Student: The target is DNA-directed RNA polymerase subunit F, from Archaea.

Target sequence: MVITEETPITMAEVAALAGDSDREKEIKVFIKKFVKMDAKKAKEMSDELKALDLIKLKDAYIVKIVDFMPEDASELNKVVSEVSLDQEEINKILDVVKKY

Starting minibinder sequence: SRKEKIKLKELKDEMLYKVKKLAGKNGKLLVEVVEAVNKIFGGPNEELLKQGKKVAKTADKKELKKLLKMMKKFMEKYIQRVKNQ

Predicted structure:
Amino acid sequence: MVITEETPITMAEVAALAGDSDREKEIKVFIKKFVKMDAKKAKEMSDELKALDLIKLKDAYIVKIVDFMPEDASELNKVVSEVSLDQEEINKILDVVKKY
Amino acid sequence: SRKEKIKLKELKDEMLYKVKKLAGKNGKLLVEVVEAVNKIFGGPNEELLKQGKKVAKTADKKELKKLLKMMKKFMEKYIQRVKNQ
């Protein structure tokens, strides 16, 4: 189990790792079409989540929260299932996500 | 390899995110993401595409949650096969 300790990579890094096969070209097509529009908002949400300064909210969890955008405590707990968030932490995180 | 698996895991999360954001906003683009999943993660998966088209038409929250679960399971299966090769 390494998901909580993995260093997240950006979609730019994913595109750089893509080769020239038809499958890898589809990865590049997806990133070019879909990621540029949302990258600014994703960075803004990530920065706000980091600014909460919650010890349990590691960078890998922040990436997952931005990716999944949980709407309630049940969804959030599924995204960060390996830590136990209290209600105040849950509310702070969900308040950030609701802005986007 | 480990880098390939990390790449695919991050891509999986991004594609789930895009479908969630596009539901109720742009059904055509939602279907395009589902089609890309099929092309990238060892498709075709006709049941996945059918569910994607249903969500694109209705924007039903229950059908969206079903689609996201189907996409996640499909992509994770592929990622596990990469590890074993």

Tutor: All structures and binding outcomes here are computed predictions, not experimental measurements.

Student: What does the replacement E32→R do to the binder?

Tutor: It is predicted to destabilize the complex. Binder E32, on helix 2, forms a salt bridge with target K33, and with arginine the binder cannot be placed reliably. Two facing positive charges probably repel. The starting design remains the baseline, the best so far, on which each step builds.

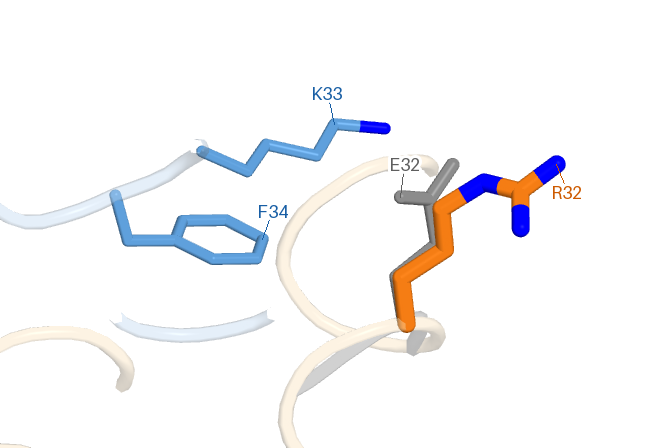
E32→R overlaid on the baseline pose near target K33 and F34, with the old side chain gray, the new one orange and target residues blue. Here and below, any dashes link polar atoms that lie close in one sampled model; the description keeps to bonds found in a majority of the models.

Student: And E32→V?

Tutor: Computed binding goes down, and the binder's placement is again uncertain. Valine is uncharged, so losing the bridge to target K33 may be costly even without repulsion.

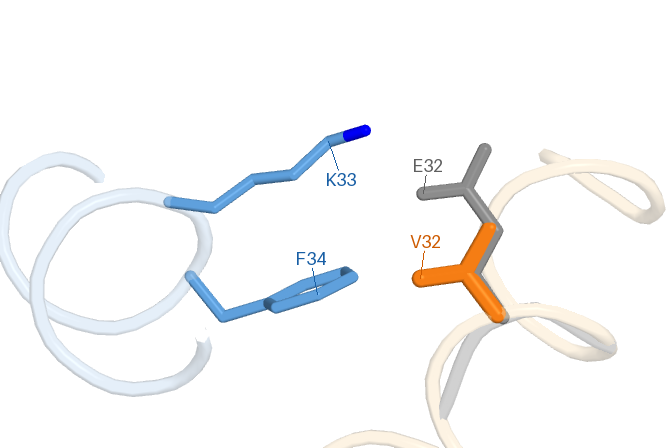
E32→V overlaid on the baseline pose, beside target K33 and F34.

Student: What about D13→T, on helix 1?

Tutor: That is predicted to be neutral. Neither side chain keeps a steady contact with the target, which may explain the indifference. D13 stays.

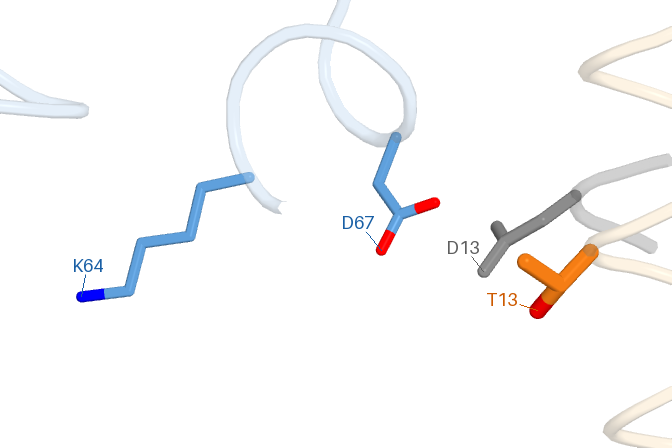
D13→T with target K64 and D67.

Student: How does K21→T/K39→L fare?

Tutor: It underperforms in silico. In the baseline, binder K21 hydrogen-bonds to the backbone of target Y100, and binder K39 rests against target E26. The variant has no dependable docking arrangement, and neither replacement can be blamed individually.

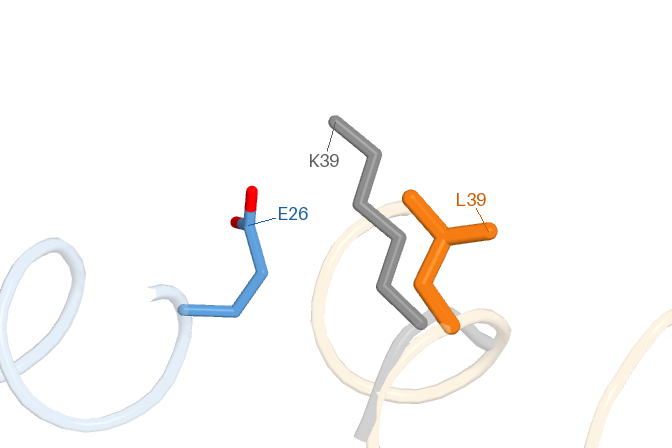
K39→L overlaid on the baseline pose, next to target E26.

Student: What happens with E32→A?

Tutor: The design is predicted to bind worse, with no clear bound geometry. Arginine, valine and alanine differ widely in size, but all remove the negative charge facing target K33, the likely common cause.

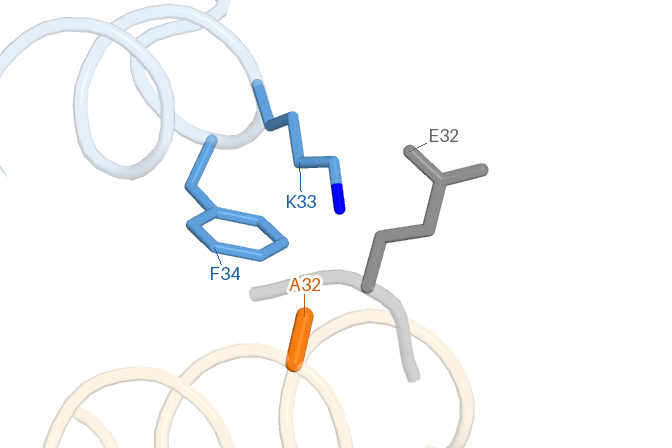
E32→A near target K33 and F34.

Student: And K5→V/E10→A, both on helix 1?

Tutor: Computed binding goes up, making this the new baseline. Binder E10 lies against target I9 but close to the like charge of D67, whereas alanine only grazes target I9, M11 and V14. Binder position 5 has no steady contact before or after. Elsewhere, binder E14 and Y17 gain contact with target F68, while binder K18 loses its bridge to target D38. Relief of repulsion is plausible, though this step does not separate the replacements.

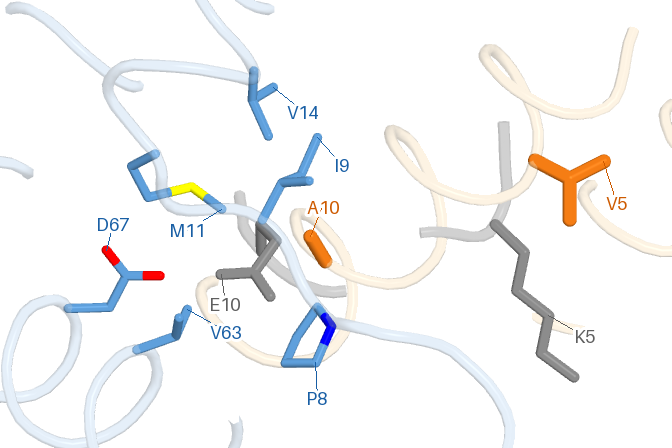
K5→V/E10→A with target P8, I9, M11, V14, V63 and D67.

Student: What does Y17→I do?

Tutor: It is predicted to be deleterious. Binder Y17 now leans on target F68 and hydrogen-bonds to target E75. Isoleucine touches target D67 and F68 but cannot make that bond. Binder D13 also loses a bridge to target K64, and binder E14 its contact with F68, suggesting a disturbed local fit.

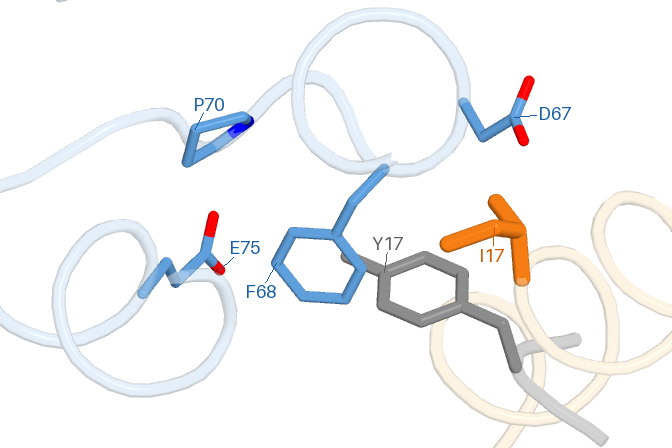
Y17→I among target D67, F68, P70 and E75.

Student: How about E4→I/A10→G/K21→R?

Tutor: This combination is predicted to bind worse. Binder position 4 trades a salt bridge with target R23 for simple packing, and glycine only brushes target M11. Arginine skims target F68, without the bridges that lysine makes to target E71 and E75. Glycine may also loosen the helix, but the individual costs are unknown.

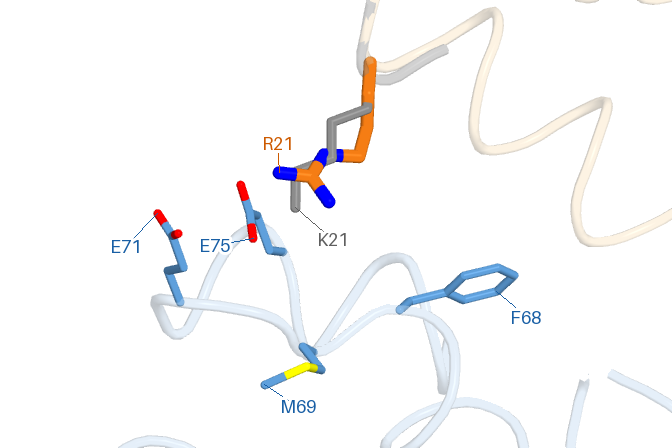
K21→R with target F68, M69, E71 and E75.

Student: And K21→M/Y78→E?

Tutor: Computed binding is about level, so the baseline stands. Methionine gives up lysine's salt bridges and lies against target E75 and K78. On helix 4, glutamate replaces tyrosine's hydrogen bond and packing at target R23 with a salt bridge. The effects could be small, or could cancel.

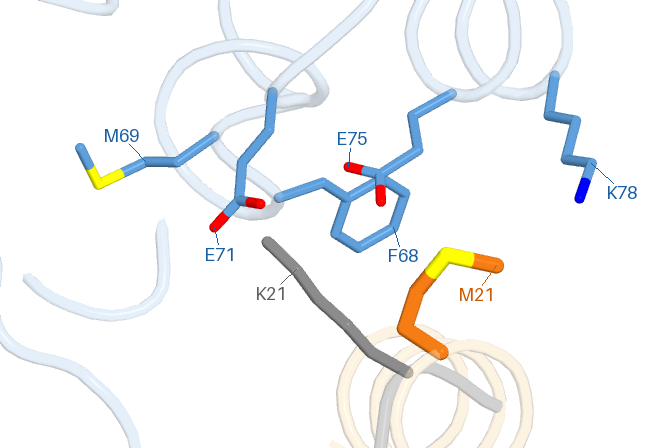
K21→M with target F68, M69, E71, E75 and K78.

Student: What comes of E14→H/K21→N?

Tutor: The pair is predicted to stabilize the complex and is carried forward. Histidine keeps glutamate's contacts with target M11, F30, V35 and F68, without putting a negative charge beside target D67. Asparagine makes no lasting contact, so the bridges from binder position 21 disappear. Removing an acid from a largely hydrophobic patch may outweigh that loss, although histidine is not tested alone.

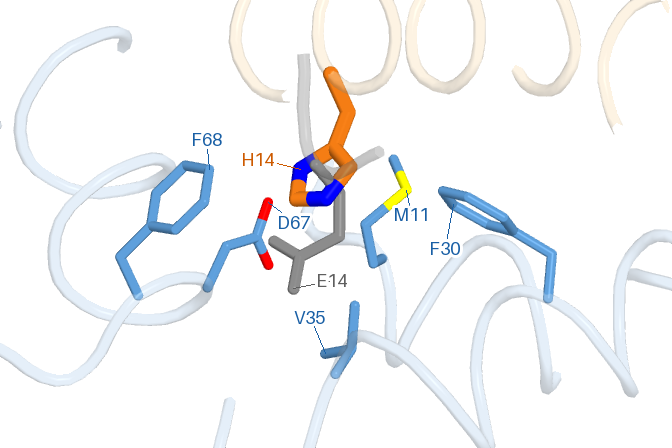
E14→H among target M11, F30, V35, D67 and F68.

Student: From there, what about H14→L/M15→W?

Tutor: Computed binding falls steeply, and no trustworthy pose emerges. Binder H14 and M15 both touch target F30. Tryptophan might crowd that ring, or leucine might fit the patch poorly; this step cannot distinguish the two.

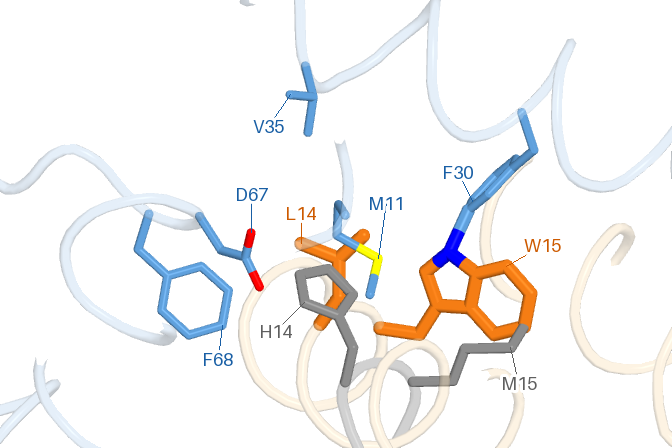
H14→L/M15→W with target M11, F30, V35, D67 and F68.

Student: And M15→F by itself?

Tutor: It underperforms the baseline in silico. Phenylalanine still meets target F30, but binder L11 and V33 lose their contacts with it, and binder K18 no longer lies against target F34. Flexible methionine probably shares this space better than a rigid ring does.

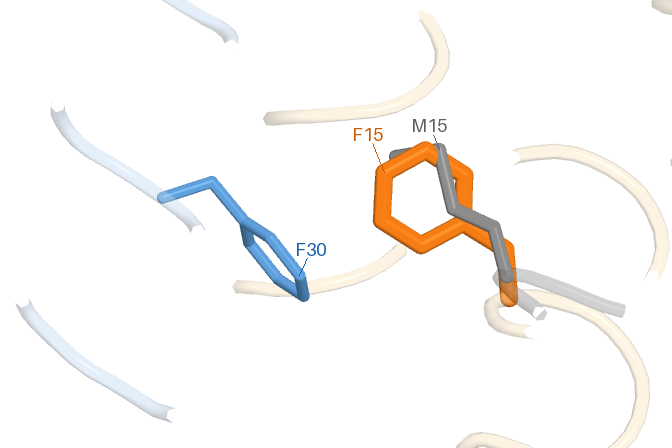
M15→F beside target F30.

Student: What does A10→V give?

Tutor: A design predicted to bind far worse. Alanine sits against target I9 in this baseline, while valine meets target V14 instead. A branched side chain may be awkward here, but the contacts alone do not explain so large a drop.

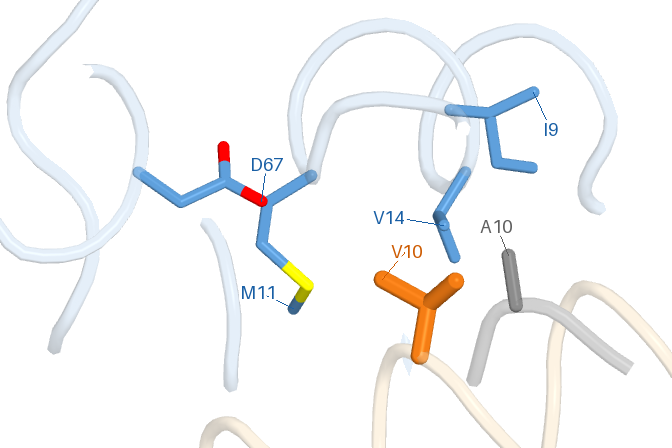
A10→V with target I9, M11, V14 and D67.

Student: How does H14→Q/E32→W/I40→E do?

Tutor: It is predicted to be strongly deleterious, leaving the binder's position unresolved. The baseline has histidine on the hydrophobic patch, binder E32 paired with target K33, and binder I40 against target E26 and I27. Tryptophan removes the charge pairing, and the new glutamate would approach an acid. Any of the three replacements could contribute.

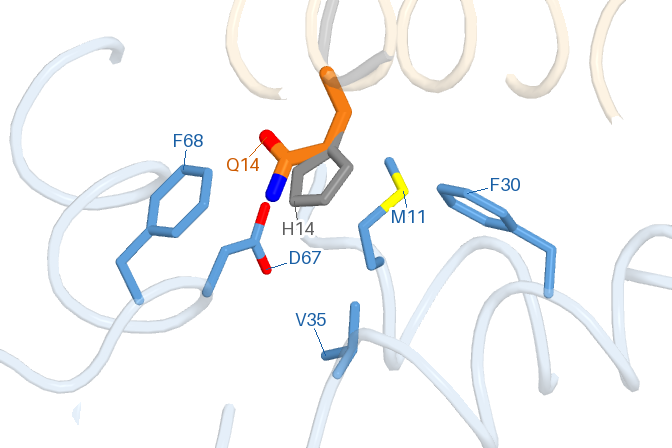
H14→Q overlaid on the baseline pose, among target M11, F30, V35, D67 and F68.

Student: What about Y78→E alone?

Tutor: It is predicted to be beneficial and joins the baseline. Tyrosine's hydrogen bond and packing give way to a salt bridge with target R23. That arginine also gains a bridge from binder E4 and contact with binder L8, although binder R81 brings a like charge nearby. Acids appear to suit R23. The earlier neutral step included K21→M and had a different baseline, so context seems to matter.

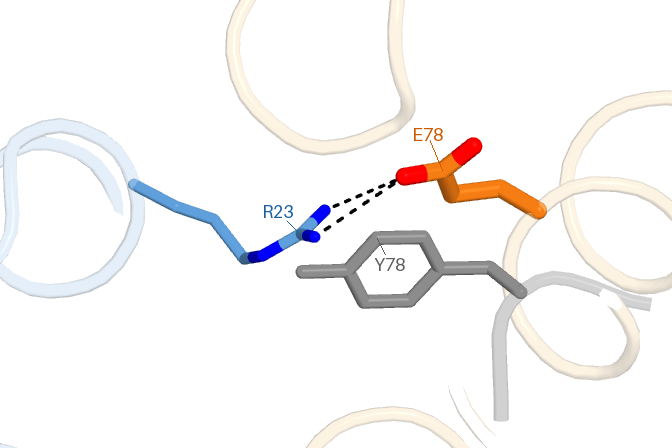
Y78→E beside target R23.

Student: And L11→K/V82→M?

Tutor: They are predicted to destabilize the complex greatly, and the binder has no reliable placement. Binder L11 nestles against target I27 and F30, while binder V82 hardly reaches target R23. Burying lysine's charge is the likelier problem, though that is not isolated.

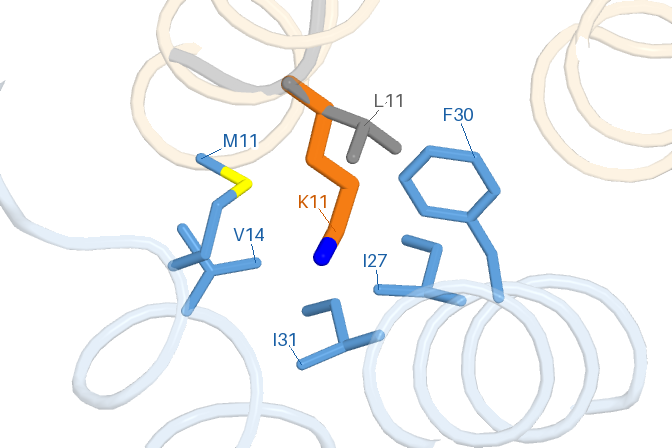
L11→K overlaid on the baseline pose, with target M11, V14, I27, F30 and I31.

Student: What is the effect of Y17→L?

Tutor: Computed binding rises, and leucine is kept. It retains tyrosine's contact with target F68 and adds target K64. Since isoleucine underperforms here, albeit on an earlier baseline, shape may matter beyond hydrophobicity: leucine branches farther from the backbone and generally suits helices better.

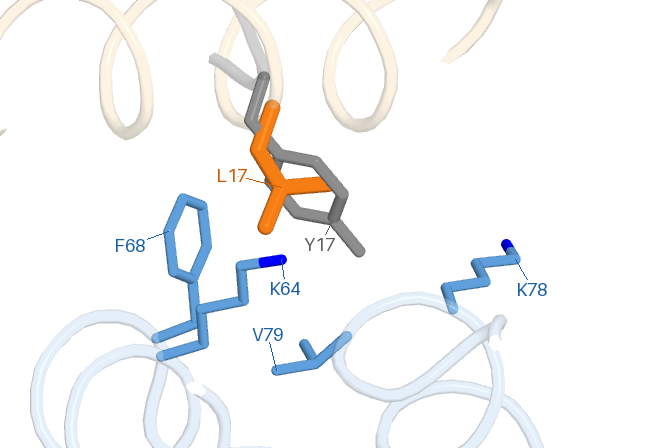
Y17→L with target K64, F68, K78 and V79.

Student: How about H14→Y/N21→M/E32→D?

Tutor: This design outperforms the baseline in silico and takes its place. Histidine at this point touches target M11, F30, D67 and F68; tyrosine covers those and reaches F34 and V35. Methionine settles against target F68 and V79, where asparagine only brushes F68 and K78. Aspartate preserves the bridge to target K33. Broader hydrophobic packing probably helps, but the credit belongs to the set.

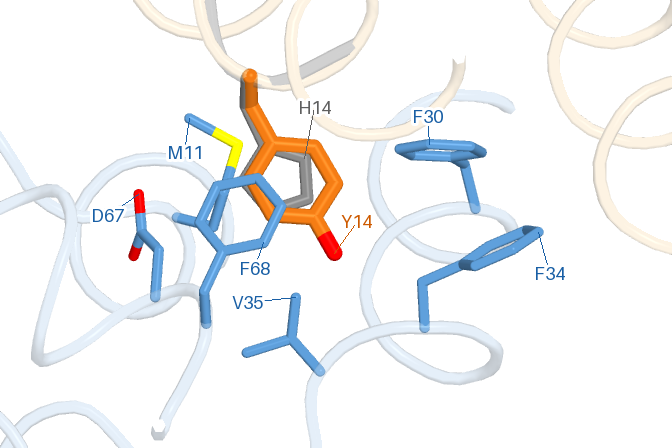
H14→Y among target M11, F30, F34, V35, D67 and F68.

Student: And Y14→F?

Tutor: It is predicted to be neutral, so tyrosine stays. Phenylalanine contacts the same target residues, suggesting that the ring does the work and the hydroxyl adds little.

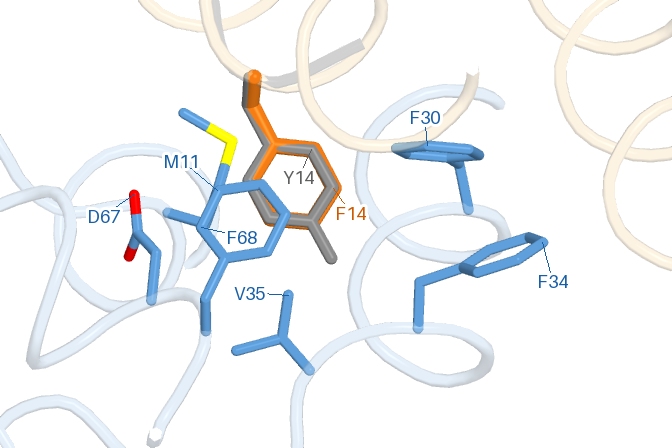
Y14→F among target M11, F30, F34, V35, D67 and F68.

Student: Which design comes out best overall?

Tutor: The one carrying K5→V/E10→A/E14→Y/Y17→L/K21→M/E32→D/Y78→E. It is predicted to bind far better than the start, with a confidently modelled interface.

Its sequence is: SRKEVIKLKALKDYMLLKVKMLAGKNGKLLVDVVEAVNKIFGGPNEELLKQGKKVAKTADKKELKKLLKMMKKFMEKEIQRVKNQ

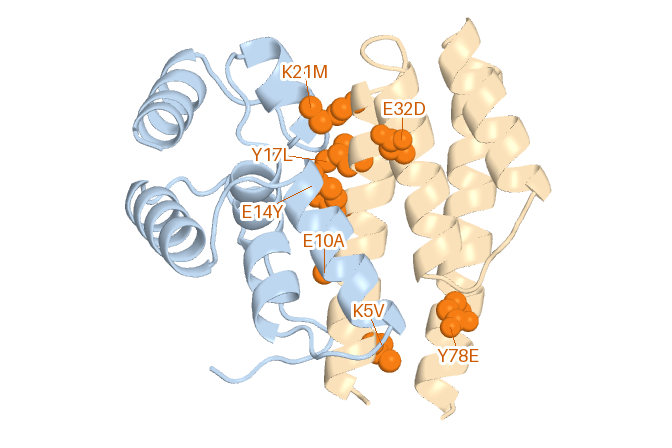
The whole final complex, with the target pale blue, the binder pale orange and side chains that differ from the start as orange spheres.

Student: So what does this target want from a binder?

Tutor: The predictions favor a hydrophobic center with complementary charges around it. In the center, they favor tyrosine or phenylalanine at binder position 14, spanning target M11, F30, F34, V35 and F68. Binder L11, M15, V33 and A36 surround target F30, and binder I40 covers target I27. Leucine at binder position 17 suits target K64 and F68, while methionine at 21 extends the packing to target V79, though its support comes only from a combined step.

At the edges, they favor an acid at binder position 32 for target K33, and glutamate at 78 for target R23. Binder position 10 fares best as a small alanine.

They disfavor losing the acid at binder position 32, valine at 10, isoleucine at 17 and a bulky ring at 15. Less directly, the combined steps argue against acids near target D67 and against charges at binder positions 11 and 40.